Mutating a nanobody against an XRE family transcriptional regulator

The target is an XRE family transcriptional regulator from Cytophagales, possibly a single domain of it: MQIQNRPPVKRLIDRFEAETMLVFKPSRNFYQDTGINRIRFAKLSNGEKQPTLEEANKLTTFFNRFFPASLKDLLN

The starting nanobody, numbered sequentially rather than by an antibody scheme, is: QVQLQESGGGLVQAGGSLRLSCAASGNTSSIGLTGWYRQAPGKEREFVAGIDGTSPYYADSVKGRFTISRDNAKNTVYLQMNSLKPEDTAVYYCAAFSSLDNKRYWGQGTQVTVSS

Predicted structure:
Amino acid sequence: MQIQNRPPVKRLIDRFEAETMLVFKPSRNFYQDTGINRIRFAKLSNGEKQPTLEEANKLTTFFNRFFPASLKDLLN
Amino acid sequence: QVQLQESGGGLVQAGGSLRLSCAASGNTSSIGLTGWYRQAPGKEREFVAGIDGTSPYYADSVKGRFTISRDNAKNTVYLQMNSLKPEDTAVYYCAAFSSLDNKRYWGQGTQVTVSS
Repeated sequence: MQIQNRPPVKRLIDRFEAETMLVFKPSRNFYQDTGINRIRFAKLSNGEKQPTLEEANKLTTFFNRFFPASLKDLLN
Repeated sequence: QVQLQESGGGLVQAGGSLRLSCAASGNTSSIGLTGWYRQAPGKEREFVAGIDGTSPYYADSVKGRFTISRDNAKNTVYLQMNSLKPEDTAVYYCAAFSSLDNKRYWGQGTQVTVSS
């Protein structure tokens, strides 16, 4: 059977919303902490682009403040 | 492991104020998001407000009325609830995520009742 094919960053956002019960609204601090600008983040979220390793590490570090996020979550 | 103790709930008239406290004890290093959820009778638990470091987060329904803050010396998070409405009536639960052991901890809950 095929596993879910959502973009990796979308899966991370969905986990945030499931774990915290909060709608994810990227703040200025989110963009600063990850080094990912608003336009790039939109493309990562919709699957148009894939995160670099550096971006995946930064995203993992940010989201690990809220739930057990790991780099593996972004590679599958 | 982490223990959370809520206090400050009670009965208040609409338009009034309450201040909730959530004191954390145990292994409190590496605490991330800490805050409150609430559950009214017959409804699902919902996020109210939280704080991660100095960054606050609020549900839209409480923004502008509730203020969250943290006292690091006391390992305590406070929720100042102003302009309370009957719709705010619920059991309020403190929750904290620890990145040290990757677990979310919950308090026992404190009842807030807002009379019209």

Every structure and every statement about binding here comes from computation, not from experiment.

1. We begin with D52->F + F97->Y + N102->R, and computed binding goes down sharply. In the starting nanobody, D52 in CDR2 forms a salt bridge with target R65. In CDR3, F97 lies along target R65, F66, F67 and P68, while N102 rests against that proline. The variant has no reliable placement on the target. Phenylalanine cannot keep the salt bridge, but we cannot single out one mutation.

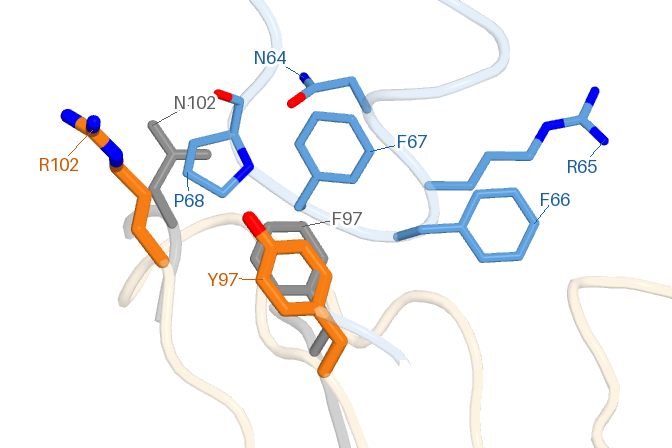
F97->Y and N102->R are shown near target N64 to P68, with old side chains in gray, new ones in orange and target residues in blue. Dashes in these pictures mark polar contacts in a single prediction; a bond that most other predictions lack is treated as absent in the text.

2. G53->L, in CDR2, is predicted to diminish binding greatly. The glycine has no stable contact with the target, and with leucine the complex becomes uncertain, so contacts do not explain the loss. Glycine may give the loop a flexibility that matters with its present neighbors.

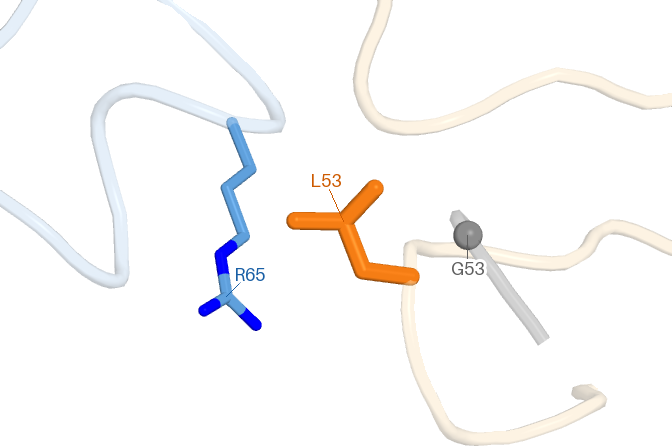
G53->L is shown beside target R65.

3. With F97->Y alone, computed binding goes down. Tyrosine covers the same target stretch as phenylalanine, R65 to P68. Its hydroxyl gains no hydrogen bond to the target, so it may be an unsatisfied polar group on a largely nonpolar patch.

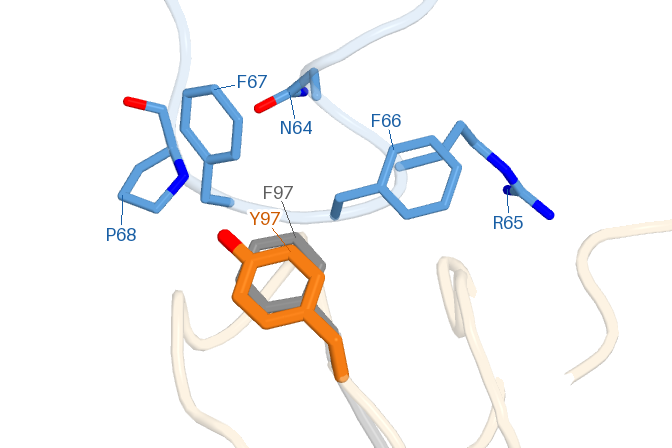
F97->Y is shown against target N64 to P68.

4. In CDR1, L33->Y is predicted to diminish binding. Leucine sits against target T20 and F66, and its backbone hydrogen bonds to the backbone of target R65. Tyrosine keeps all this and reaches target L22, but binder S55 loses its hydrogen bond to target N29. The larger ring may shift the fit at CDR2's expense.

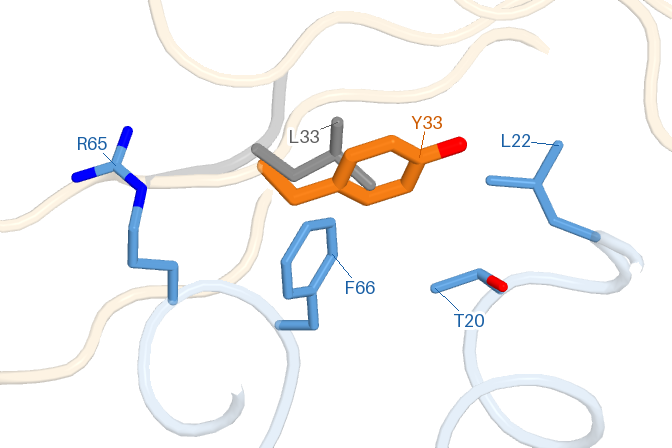
L33->Y appears among target T20, L22, R65 and F66.

5. Next comes Y57->L + D101->E + N102->K, and computed binding goes down steeply. Binder Y57, in CDR2, leans on target L22 and F66, binder N102 meets target P68, and binder D101 has no lasting contact. No dependable complex emerges for the variant. Losing an aromatic ring from a hydrophobic patch is a plausible cause, though not an isolated one.

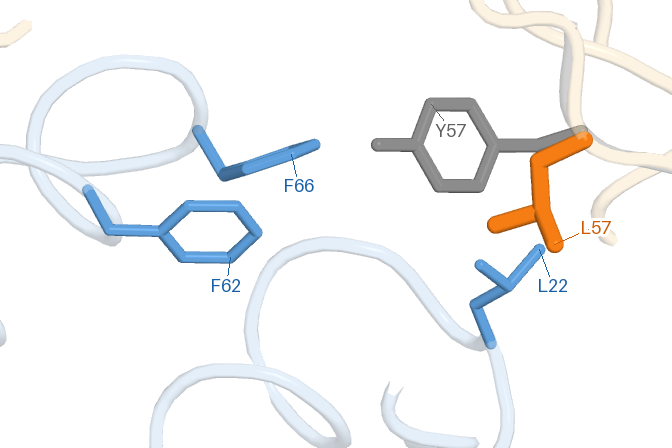
Y57->L is overlaid on the earlier design's pose, near target L22, F62 and F66.

6. L33->A + D52->A + Y57->A is predicted to diminish binding severely. Each original side chain touches target F66, and binder D52 also pairs with the charge of target R65. The variant cannot be placed with confidence, probably because alanines are too short to enclose the ring and offer the arginine no charge.

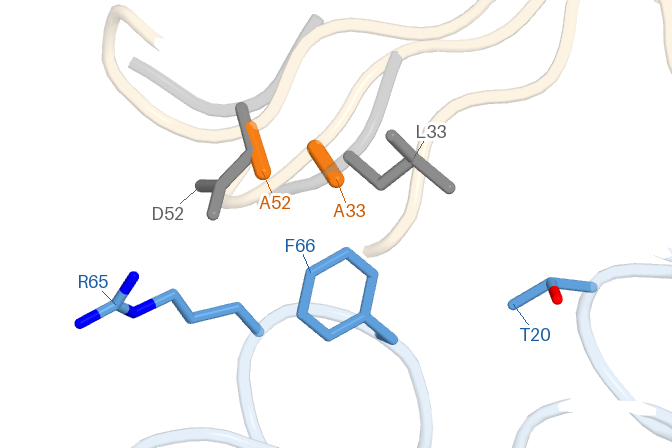
L33->A and D52->A are overlaid on the earlier pose, with target T20, R65 and F66.

7. With N102->R alone, computed binding goes up. Asparagine simply rests against target P68. Arginine keeps that contact and hydrogen bonds to the backbone of target P68 and A69, while binder S99 comes against target N64. Its length and hydrogen bond donors seem well suited to the carbonyls of this target loop. The variant replaces the starting nanobody as the best design so far.

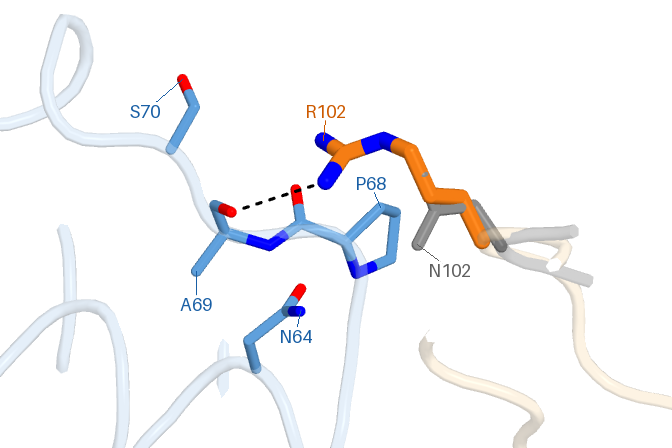
N102->R is shown with target N64, P68, A69 and S70.

8. On that background, G53->L + T54->D + S55->D is predicted to boost binding. Binder positions 53 and 54 previously made no steady contact; now L53 lies against target R65 and D54 hydrogen bonds to target N29. Binder D55 keeps serine's bond to N29, nestles against it and adds a bond to target S27. Target N64 trades its contact with binder S99 for a hydrogen bond from R102. The leucine that hurt alone is accommodated here, perhaps because the aspartates anchor the loop, but credit belongs to the set. These mutations join R102 in the best design so far.

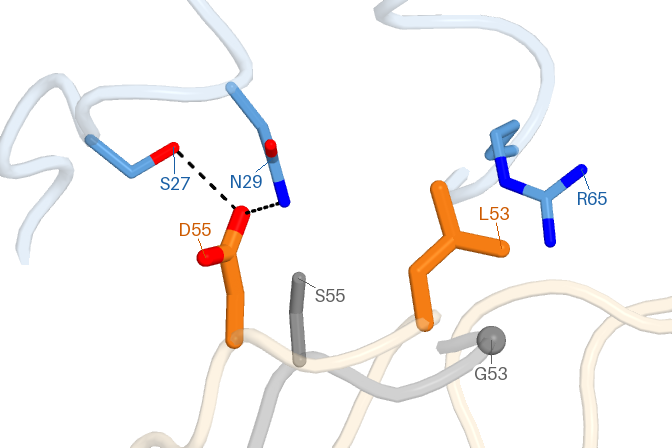
S55->D and G53->L are shown with target S27, N29 and R65.

9. L33->F + Y57->T + F97->W sends computed binding far down. All the original residues border target F66, and the variant finds no convincing position. Enlarging two side chains while shrinking another may spoil the fit around that ring.

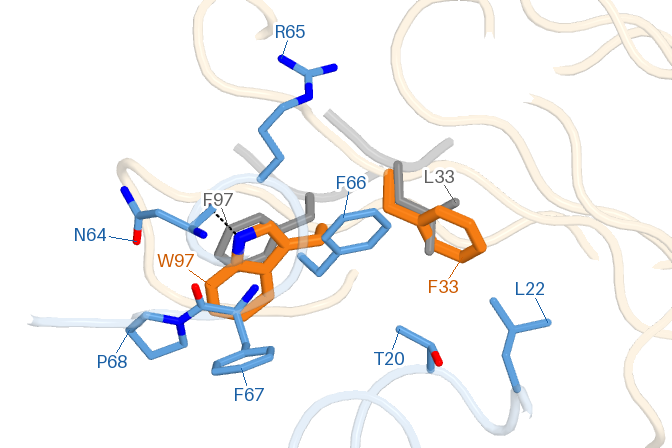
F97->W and L33->F appear with target T20, L22 and N64 to P68.

10. The single mutation D54->Y is predicted to diminish binding greatly. Aspartate's hydrogen bond to target N29 gives way to a ring lying against target N29 and R65. Binder I31 loses its backbone hydrogen bond to that arginine, and binder D52 and D55 lose close packing with R65 and N29, respectively. A new salt bridge from binder R104 to target E19 does not compensate. The bulky ring seems to displace its neighbors.

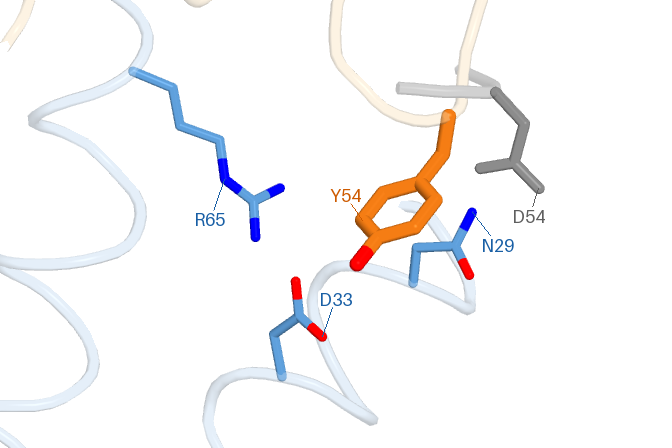
D54->Y is shown near target N29, D33 and R65.

11. For D52->E + D54->T + F97->N, computed binding goes down sharply. With no trustworthy complex, we can only reason from the old contacts. Glutamate lengthens the salt bridge partner of target R65, threonine alters the partner of target N29, and asparagine removes the aromatic face beside target F66 to P68. Any of these could contribute.

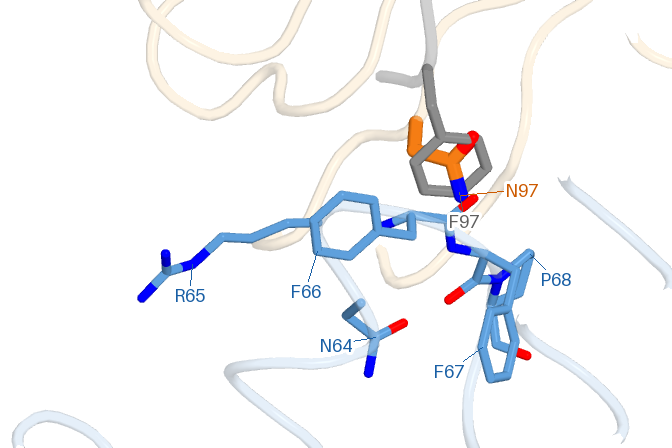
F97->N is shown against target N64 to P68.

12. G32->Y + F97->W + R104->K is predicted to diminish binding heavily. Binder G32 only grazes target R65, F97 covers the target stretch beginning there, and binder R104 hydrogen bonds to the backbone of target F66. The variant's placement is unresolved. Added bulk may crowd the site, and lysine may not reproduce arginine's bond.

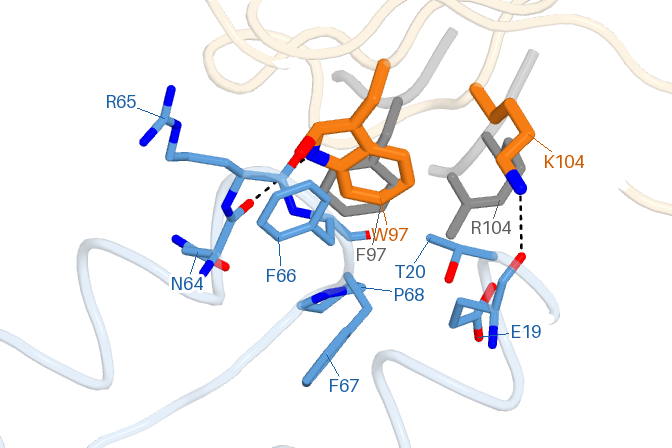
F97->W and R104->K appear with target E19, T20 and N64 to P68.

13. With D55->I + F97->Y + L100->S, computed binding goes down. Isoleucine still touches target N29, but the hydrogen bonds to it and target S27 disappear. Binder Y97 keeps phenylalanine's contacts, and position 100 has no steady contact either way. Binder D54 and R102 lose their bonds to target N29 and N64, respectively, and binder D52 leaves target F66, although binder R104 gains a salt bridge to target E19. The thinner polar network is a likely contributor, as is the tyrosine, which hurt alone.

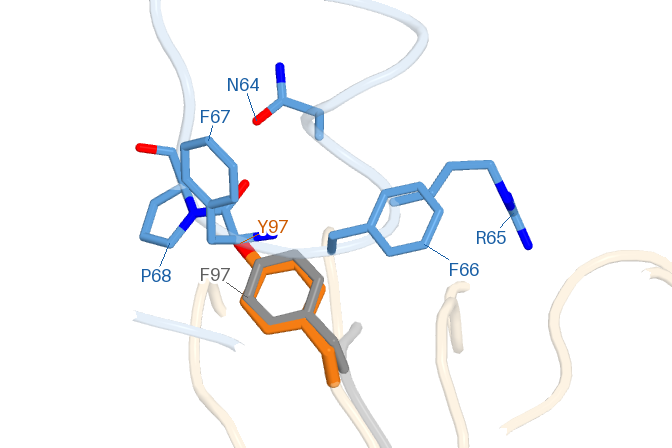
F97->Y is shown beside target N64 to P68.

14. By itself, F97->W is predicted to diminish binding. Tryptophan keeps the contacts with target R65 to P68 and adds a hydrogen bond to the backbone of target N64. However, binder R102 loses its bonds to target N64, P68 and A69. The larger ring apparently gains its bond at the arginine's expense.

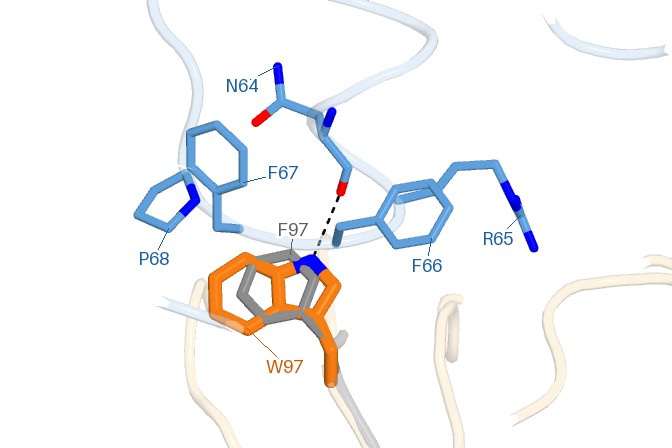
F97->W is shown against target N64 to P68.

15. D54->S + Y57->V + R104->S takes computed binding a long way down. The original side chains bond to target N29, cover target L22 and F66, and bond to the backbone of F66, respectively. Every replacement is smaller and may fall short of its partner, though the predicted complex is too uncertain to tell.

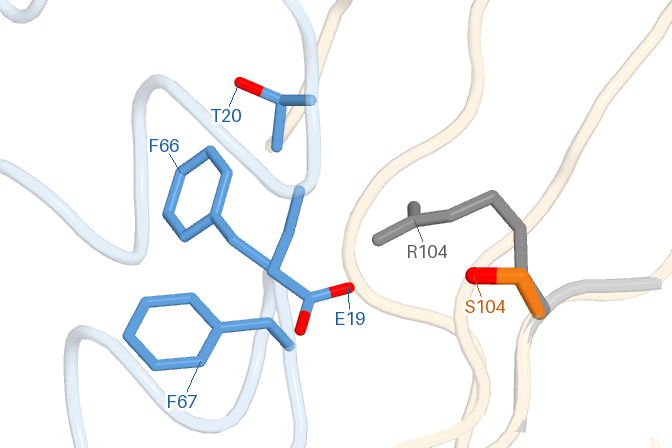
R104->S is overlaid on the earlier pose, near target E19, T20, F66 and F67.

16. I31->W + D55->V + R102->L is predicted to diminish binding sharply. Tryptophan preserves the backbone hydrogen bond to target R65. Valine loses the bonds to target S27 and N29 and merely brushes the latter, while binder D54 also loses its bond there. Leucine touches target N64 and P68 without arginine's hydrogen bonds. Nonpolar contact seems a poor substitute at these polar sites.

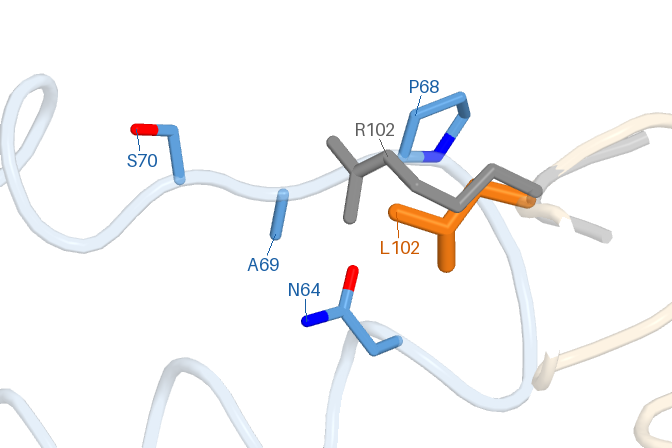
R102->L is shown with target N64, P68, A69 and S70.

17. With G32->S + L53->M + F97->L, computed binding goes down steeply. Binder G32 and L53 adjoin target R65, and binder F97 spans target R65 to P68. No clear binding arrangement remains. Leucine may lack the broad face needed at position 97, but its effect is not separated from the others.

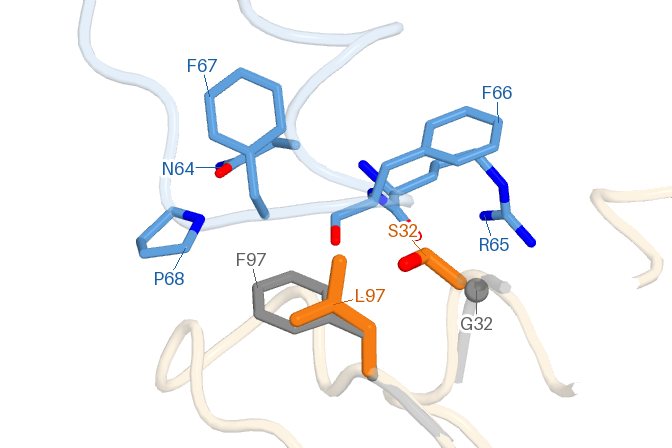
F97->L and G32->S are overlaid on the earlier pose, beside target N64 to P68.

18. D55->Y + Y57->K + F97->L is predicted to diminish binding greatly. It replaces the aspartate bonded to target S27 and N29, puts a charge where tyrosine met target L22 and F66, and removes the ring beside target F67 and P68. The variant has no credible placement, so damage to both polar and hydrophobic contacts remains an inference.

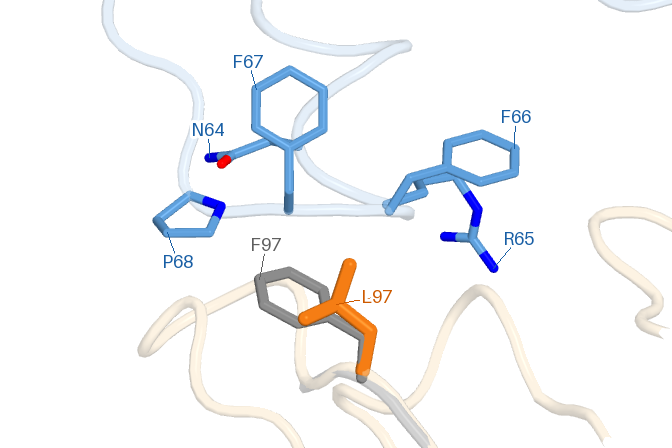
F97->L is overlaid on the earlier pose, with target N64 to P68.

The best design overall is variant 8, carrying G53->L + T54->D + S55->D + N102->R, with computed binding far above that of the start: QVQLQESGGGLVQAGGSLRLSCAASGNTSSIGLTGWYRQAPGKEREFVAGIDLDDPYYADSVKGRFTISRDNAKNTVYLQMNSLKPEDTAVYYCAAFSSLDRKRYWGQGTQVTVSS

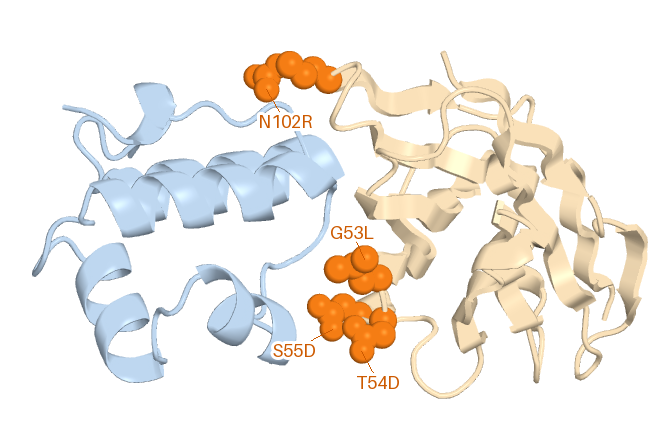
The whole final complex shows the target in pale blue, the binder in pale orange and the side chains that differ from the start as orange spheres.

So what does this target want? The predictions favor a closely fitted hydrophobic center around target F66, with leucine at binder position 33, tyrosine at 57 and phenylalanine at 97, although Y57 is only ever mutated in combination. Framework Y37 and F47, never varied, cover target T20 to L22. Target R65 takes a salt bridge from binder D52, backbone bonds from I31 and L33, and contact from L53, a residue favored only alongside the other retained mutations.

Around that center, the predictions favor hydrogen bonds: small acceptors at binder 54 and 55 for target N29 and S27, and long arginine donors at binder 102 and 104 for the target backbone between F66 and A69. They disfavor tyrosine at binder 33 or 54, larger rings at 97, and combinations that strip the hydrophobic center or make the polar positions greasy. Above all, they argue against gaining one contact at the cost of its neighbors' hydrogen bonds.